Biochemist: The serine that normally carries the phosphopantetheine arm lies within our site on acyl carrier protein from Rhodovibrio.

The target sequence is: MTTFEQVREVLASTLQLGDSVKTFTPETGLLDEIPEFDSMAVVNVVAGLEEHFDIVIDDEELTAEHFATLGSLTVFVDDKLTANAA

The starting binder, a nanobody, is: QVQLVESGGGSVQAGGSLRLSCAASGSTISTYAMAWFRQAPGKGREGVAVINSDASYADAVKGRFTISQDNAKNTLYLQMNSLKPEDTAMYYCAAKRKNPNNPFVTFGPRNAYWGQGTQVTVSS

In silico complex, binder last:
């Protein structure tokens, strides 16, 4: 599975979005776009990403841009995976 | 640094209520973002409620659970109503020092303070 597909899967499970995530593209807006993506969603999505990818995310690394779209979140995760592999 | 001790867990029939408490010492909780997490056997931990400036809740508990804090008693609460068997889990209190310049808060195992947990069991 691609990183995009895995991040989408984490969103589906942590936010309980079900099959609606199958229509998501890298341009799909998250923060301030879907009502499910509130403050608790950030807490749980970050925890889910950390568990799924075995990475560490601290809140000082995060910006609103990272959560703007599914694509920008995927890039953030890819960057973390590249940094951890190095 | 803050120490957190949960209490108020127990066994209850479905439809019942429990109130969890998280007594804090070492620092005042007003300077922390506070949260409740839960973990059922064989599952990852999941956030249930967080209070930073405002309270926010996981969808599974909205309308049934209420997070609150009493700064005078240095205690965080979780009022749990209309309990379901699916709510059965170990419940943990978590604290992360507030950063007023950052709207995001995360609760990692090494970047937040955690209590030891209190068991909640809901039978049908």
């Amino acid at each position: 599975m691609t990183t995009f597909e895995q991040v989408r899967e984490v969103l589906a499970s942590t936010l309980q979005l079900g099959d609606s995530v199958k229509t998501f593209t890298p341009e799909t807006g998250l923060l301030d776009e879907i009502p499910e993506f509130d403050s608790m969603a950030v807490v749980n999505v970050v925890a889910g990403l950390e568990e799924h990818f075995d990475i560490v995310i601290d809140d000082e690394e995060l910006t609103a841009e990272h959560f703007a779209t599914l694509g920008s979140l995927t890039v953030f995760v890819d960057d973390k995976l590249t940094a951890n592999a190095a | 640094q803050v120490q957190l001790v949960e209490s108020g867990g127990g066994s209850v029939q479905a439809g019942g209520s429990l109130r969890l408490s998280c007594a804090a010492s070492g620092s005042t909780i007003s300077t922390y973002a506070m949260a409740w997490f839960r973990q059922a056997p064989g599952k990852g931990r999941e956030g249930v409620a967080v209070i930073n400036s405002d309270a926010s809740y996981a969808d599974a508990v909205k309308g049934r659970f209420t997070i609150s804090q009493d700064n005078a008693k240095n205690t965080l609460y979780l009022q749990m109503n209309s309990l379901k068997p699916e709510d059965t889990a170990m419940y943990y209190c978590a604290a992360k020092r507030k950063n007023p310049n950052n709207p995001f808060v995360t609760f990692g195992p090494r970047n937040a303070y955690w209590g030891q947990g209190t068991q909640v069991t809901v039978s049908s």

Numbering runs sequentially along each chain, without an antibody scheme. How do the two meet?

Structural biologist: Every structure and outcome here is computed, not measured. The binder's framework and CDR2 meet target Asp38, Met40, Val43 and Asn44, around that serine, Ser39. CDR3 covers a hydrophobic patch including target Val42, Leu62 and Phe67, and reaches the acidic pair Asp58 and Asp59. The starting binder is our reference until a variant beats it.

Biochemist: Where does Phe104Pro, in CDR3, stand against the reference?

Structural biologist: Far behind in predicted binding. Binder Phe104 rests against target Val42, Leu62, Thr63, Ala64 and Phe67, whereas the variant yields no reliable model of the complex. Proline probably both uncovers the patch and constrains the loop.

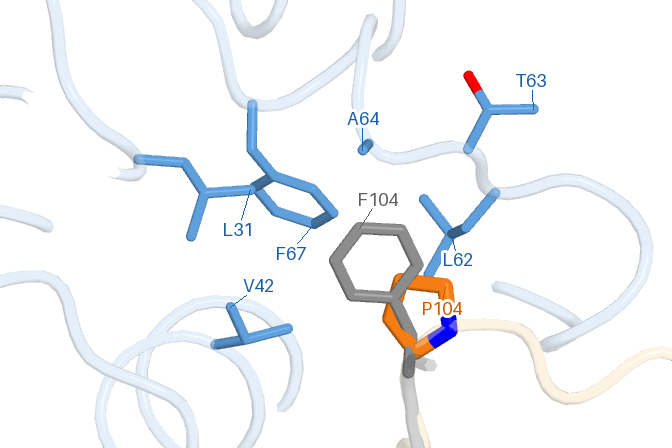
Phe104Pro, with the old side chain gray, the new one orange, and target residues including Val42, Leu62 and Phe67 blue. Throughout, dashed lines are the polar contacts of just the one model drawn; the description keeps to bonds found in a majority of the models.

Biochemist: How does Asn102Lys affect the bound state?

Structural biologist: It is predicted to be essentially unaltered. This CDR3 residue trades a hydrogen bond to target Asp59's backbone for one to neighbouring Glu60's backbone, and also lies against Glu60. The exchange appears even, and Asn102 stays.

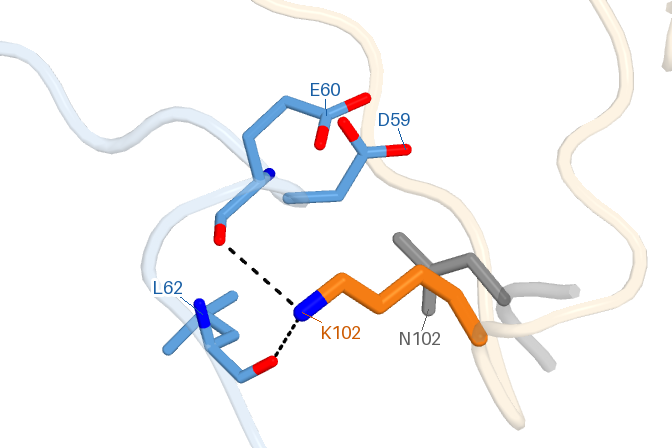
Asn102Lys beside target Asp59, Glu60 and Leu62.

Biochemist: Does Phe104Arg with Val105Tyr damage the interface?

Structural biologist: Yes, predicted binding suffers greatly, and no convincing complex emerges. Arginine would bring charge to the hydrophobic patch, while tyrosine enlarges a CDR3 residue that only grazes target Val43 and Asp59. Either could be responsible.

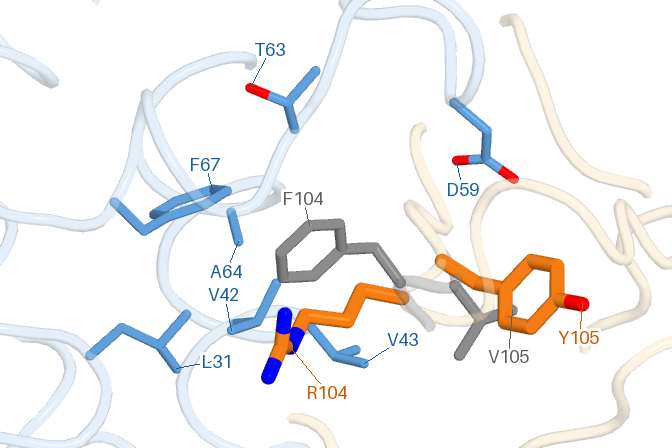
Phe104Arg and Val105Tyr with target Val42, Val43, Asp59 and Phe67.

Biochemist: What's the verdict on Val105Pro?

Structural biologist: Unfavorable: weaker predicted binding. Proline brushes target Val43 and Asp59 as valine does. Binder Ser56 gains contact with target Ser39, but binder Phe104 loses target Leu62, suggesting that proline shifts its neighbour in the loop.

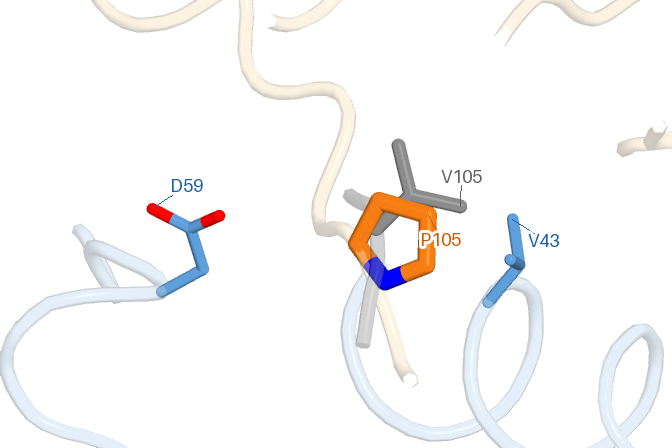
Val105Pro beside target Val43 and Asp59.

Biochemist: Where does Asp59Lys, in the binder's CDR2, stand?

Structural biologist: Ahead in predicted binding, so it becomes the reference. The aspartate skims target Leu15, the lysine skims target Gln16, and binder Ser56 gains packing against target Ser39. Those contacts explain little, but swapping negative charge for positive plausibly suits this acidic target.

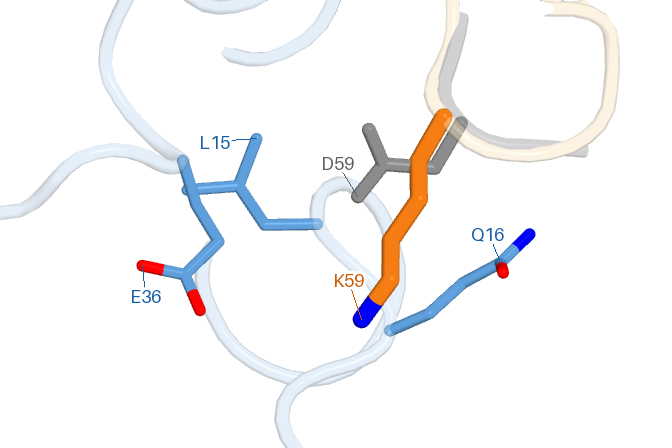
Binder Asp59Lys with target Leu15, Gln16 and Glu36.

Biochemist: What do Ser56Asp and Phe104Asn together do to the bound state?

Structural biologist: It is strongly destabilised in the prediction. In CDR2, Ser56 touches target Ser39 and Met40 and bonds to Met40's backbone; aspartate only hydrogen-bonds to Ser39. Polar Asn104 gives up the hydrophobic patch, and binder Lys96 loses its salt bridge to target Asp58. Both replacements may contribute.

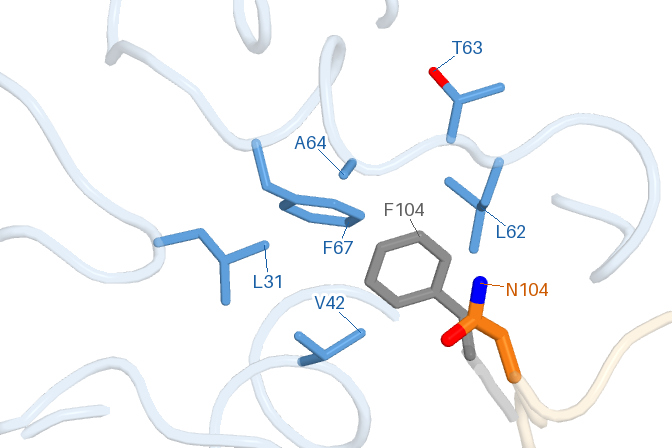
Phe104Asn with target Leu31, Val42, Leu62 and Phe67.

Biochemist: Does Phe104Ile with Asn111Leu harm the interface?

Structural biologist: No, it is predicted to benefit binding, and both CDR3 replacements join the reference. Isoleucine keeps target Val42, Leu62 and Phe67 while giving up Leu31, Thr63 and Ala64. Leu111 settles against target Asp58, which asparagine only grazes in the preceding reference, and binder Asn102 adds a hydrogen bond to target Leu62's backbone. A smaller hydrophobic side chain apparently suffices at 104, though neither replacement can take sole credit.

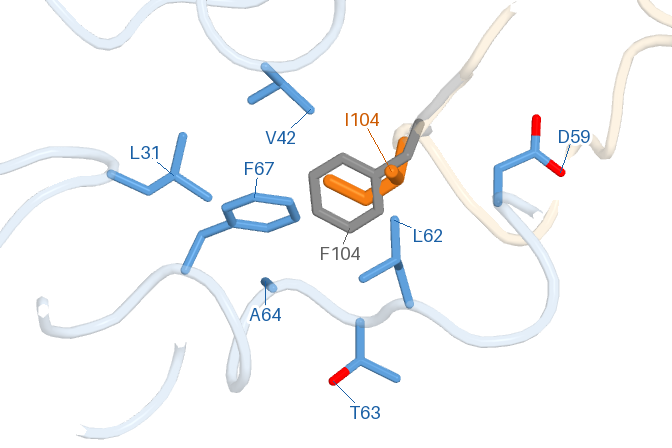
Phe104Ile with target Val42, Leu62 and Phe67.

Biochemist: What's the verdict on Ala55Thr with Thr106Pro?

Structural biologist: Unfavorable: binding is expected to weaken. CDR2 position 55 has no lasting target contact either way. In CDR3, Thr106 lies against target Val46 and Asp59 and hydrogen-bonds with Asp59. Proline loses all of this, plausibly because it lacks both a hydroxyl and a backbone NH, although its effect isn't isolated.

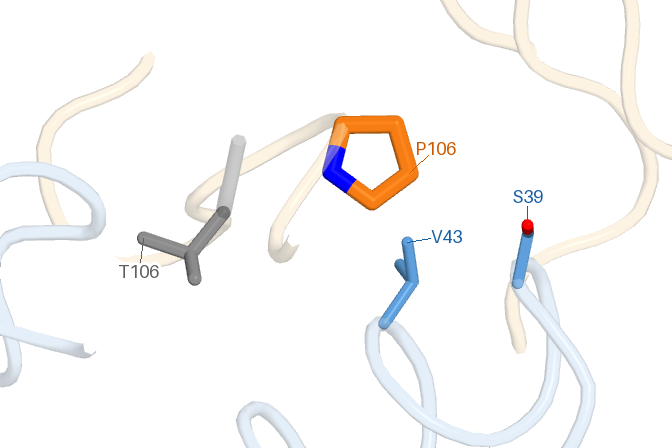
Thr106Pro near target Ser39 and Val43, with the old binder laid onto the new pose.

Biochemist: Where does Ser56Asp stand by itself?

Structural biologist: Behind the reference in predicted binding. Aspartate retains serine's contact with target Met40 and adds hydrogen bonds to Ser39, but sits near target Asp38, where repulsion probably outweighs them. Binder Asn102 also loses its bond to target Leu62, and binder Ile104 leaves target Val42.

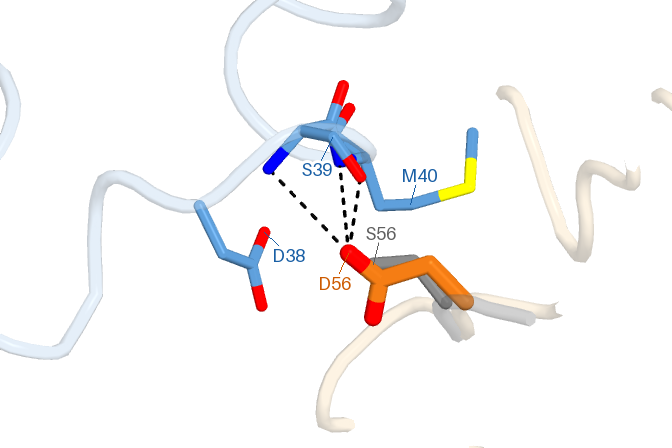
Ser56Asp beside target Asp38, Ser39 and Met40.

Biochemist: How would you characterise the bound state with Ala58Leu and Val105His?

Structural biologist: Destabilised, according to the prediction. CDR2 position 58 still just brushes target Met40 and Asn44, and His105 only skims target Val43 and Asp59. The added bulk seems to buy nothing, while binder Ile104 loses its packing against target Val42.

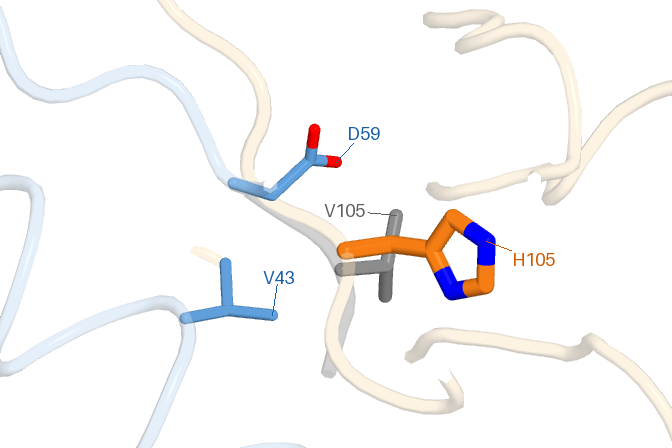
Val105His beside target Val43 and Asp59.

Biochemist: Do Asn102Asp and Val105Ala damage the interface?

Structural biologist: Yes, binding is expected to suffer badly, with no dependable pose to inspect. Binder Asn102 bonds to the backbones of target Asp59 and Leu62; aspartate would remove its side-chain donor and put negative charge beside an acidic stretch. Trimming Val105 may also matter.

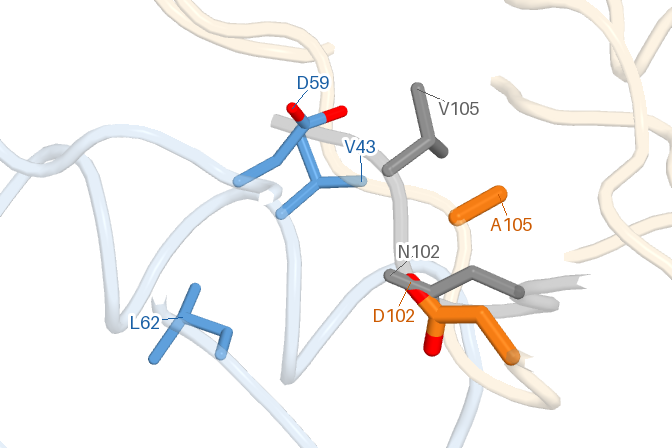
Asn102Asp and Val105Ala with target Val43, Asp59 and Leu62.

Biochemist: And the verdict on Ile104His with Pro109Asp?

Structural biologist: Unfavorable: much weaker predicted binding. Histidine touches target Leu31 and Val42 but loses Leu62 and Phe67, and binder Thr106 loses a hydrogen bond to target Asp59. Histidine may be too polar here. Position 109 makes no steady contact either way, though aspartate could loosen CDR3 or repel the target.

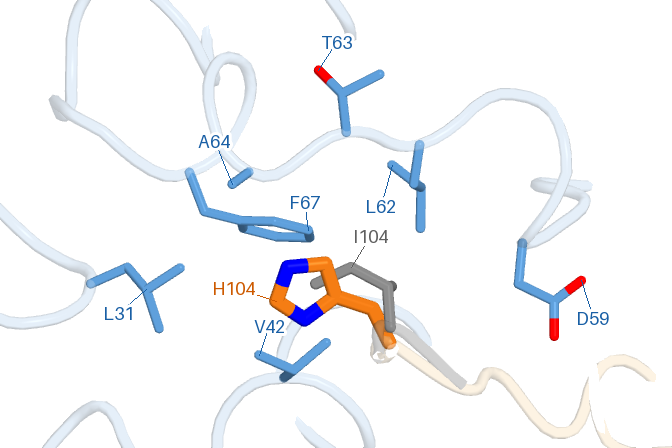
Ile104His with target Leu31, Val42, Leu62 and Phe67.

Biochemist: How does Val105Arg compare with the reference?

Structural biologist: It falls far behind in predicted binding. Where valine hardly touches, arginine forms salt bridges with target Asp59 and Glu60, yet binder Ile104 loses target Val42. I infer that seating the loop matters more than pairing these charges.

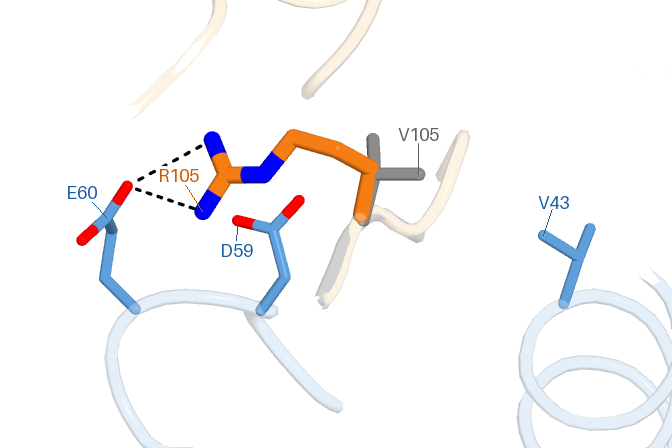
Val105Arg beside target Val43, Asp59 and Glu60.

Biochemist: What is the impact of Val105Asn with Thr106Arg on the bound state?

Structural biologist: It is predicted to be severely destabilised, and the binder cannot be placed reliably. Long arginine may not fit threonine's space against target Val46 and Asp59, but I can't separate that from making position 105 polar.

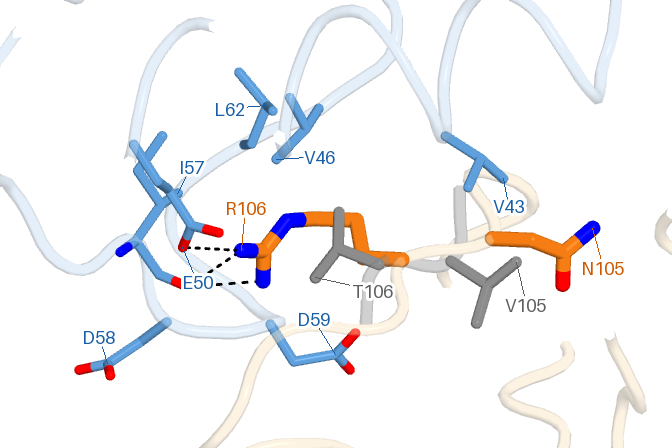
Thr106Arg and Val105Asn with target Val43, Val46 and Asp59.

Biochemist: Does Val50Pro with Pro109Val hurt the interface?

Structural biologist: Yes, computed binding suffers heavily. CDR2 position 50 still meets target Met40, and Val109 merely grazes target Glu50. However, binder Ser56 loses its packing against Met40, and binder Lys62 and Lys96 lose salt bridges to target Asp38 and Asp58, respectively. Adding one proline and removing another may reshape the binding surface.

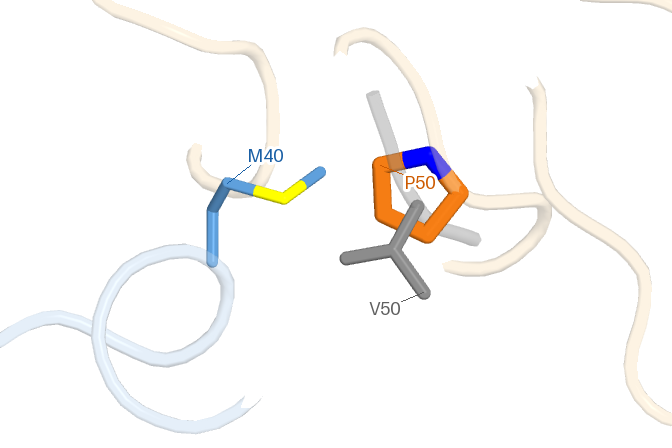
Val50Pro beside target Met40.

Biochemist: What's the verdict on Lys96Asn with Ile104Thr?

Structural biologist: Unfavorable: far weaker predicted binding, without a trustworthy pose. Asparagine cannot reproduce the CDR3 lysine's salt bridges to target Asp58 and Asp59, and threonine offers less nonpolar surface to target Val42, Leu62 and Phe67. Either loss could explain it.

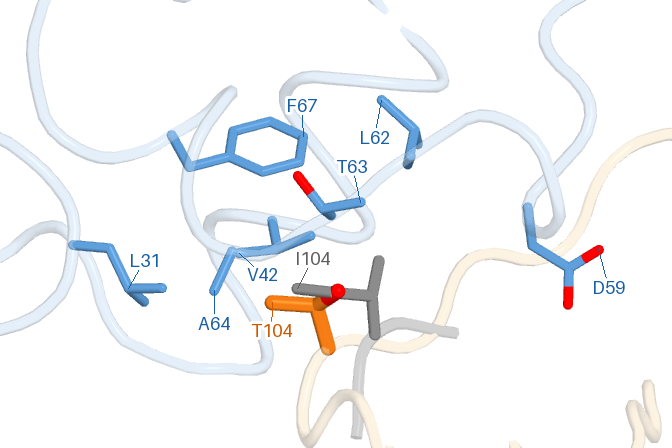
Ile104Thr with target Val42, Leu62 and Phe67.

Biochemist: Where does Lys59Asp with Thr106Pro stand?

Structural biologist: Behind the reference in predicted binding. Binder position 59 turns negative again, grazing target Glu36 instead of Gln16. Pro106 meets target Val43 but abandons threonine's contacts with target Val46 and Asp59. Binder Arg110 gains contact with target Val56, apparently without compensating.

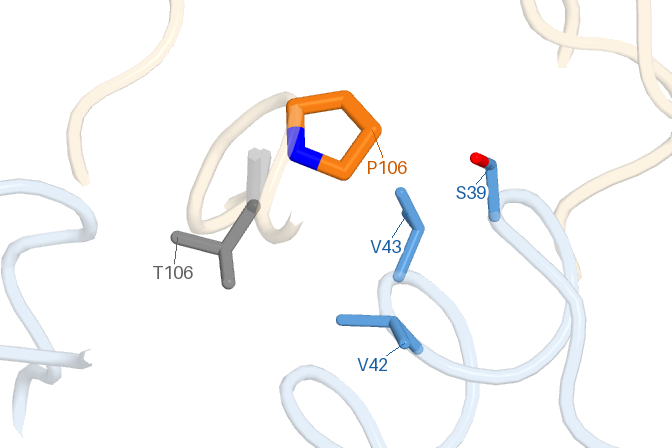
Thr106Pro near target Ser39, Val42 and Val43, with the old binder laid onto the new pose.

Biochemist: How do Ile104Phe and Thr106Ile affect the bound state?

Structural biologist: The prediction has it greatly destabilised. Phenylalanine regains its broad footprint, and Ile106 spreads onto target Ile57, Asp58 and Leu62. But threonine's hydrogen bond to target Asp59's backbone disappears, as does binder Asn102's to Leu62. Extra packing may not repay those bonds, or the two larger residues may crowd the loop.

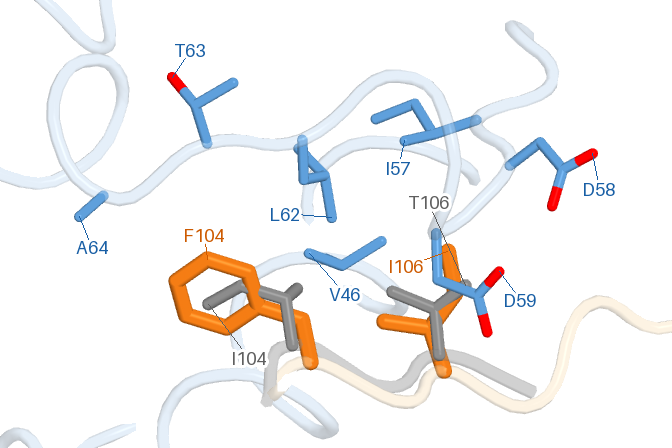
Ile104Phe and Thr106Ile with target Val46, Ile57, Asp59 and Leu62.

Biochemist: Does Thr106Lys with Pro109Tyr damage the interface?

Structural biologist: Yes, predicted binding drops sharply. Lys106 keeps some hydrogen bonding to target Asp59 but packs against Leu62 instead of Val46, while Tyr109 finds no steady partner. Binder Ile104 trades target Leu62 for Ala64, and binder Lys96 loses target Asp58. Either replacement may be displacing CDR3.

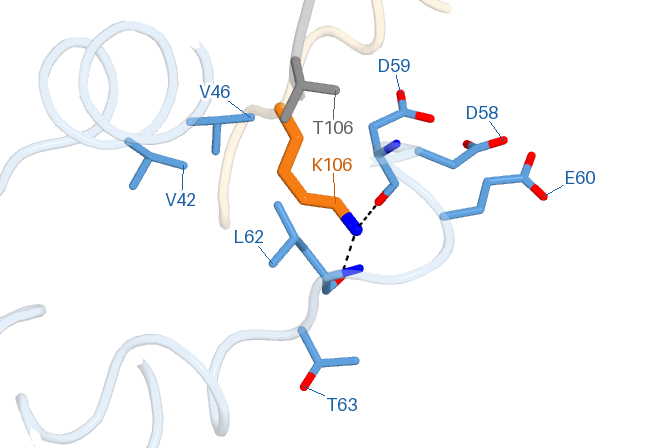
Thr106Lys with target Val46, Asp59 and Leu62.

Biochemist: Which design is best overall?

Structural biologist: The one carrying Asp59Lys, Phe104Ile and Asn111Leu. It is predicted to bind far better than the start, with moderate confidence in its modelled interface.

Its sequence is: QVQLVESGGGSVQAGGSLRLSCAASGSTISTYAMAWFRQAPGKGREGVAVINSDASYAKAVKGRFTISQDNAKNTLYLQMNSLKPEDTAMYYCAAKRKNPNNPIVTFGPRLAYWGQGTQVTVSS

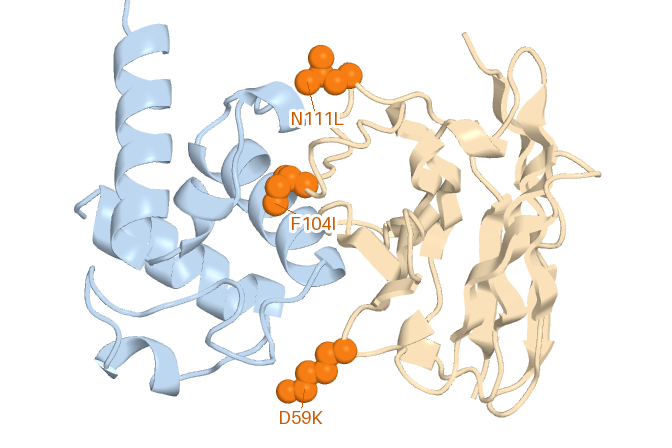
The final complex, with the target pale blue, the binder pale orange, and the Asp59Lys, Phe104Ile and Asn111Leu side chains as orange spheres.

Biochemist: What does this target want from a binder?

Structural biologist: The predictions favor a hydrophobic residue at binder position 104 against target Val42, Leu62 and Phe67, with isoleucine, accompanied by Leu111, doing best. They favor compact, hydrogen-bonding Thr106 against target Val46 and Asp59, although every replacement there comes with a second change. Binder Val105 is worth keeping despite its light contact. Position 102 bonds to the target's backbone as either asparagine or lysine, and binder Lys96 pairs with target Asp58 and Asp59.

Elsewhere, the favored binder keeps Val50 and small, neutral Ser56 on target Met40, aromatic Phe37 and Phe107 on target Val43, and Lys62 opposite target Asp38, with lysine preferred to aspartate at its own position 59.

The predictions argue against acidic residues near the target's acids, polar residues at 104, and proline at 104 through 106. Added salt bridges or packing do not appear to pay when they disturb CDR3's existing contacts.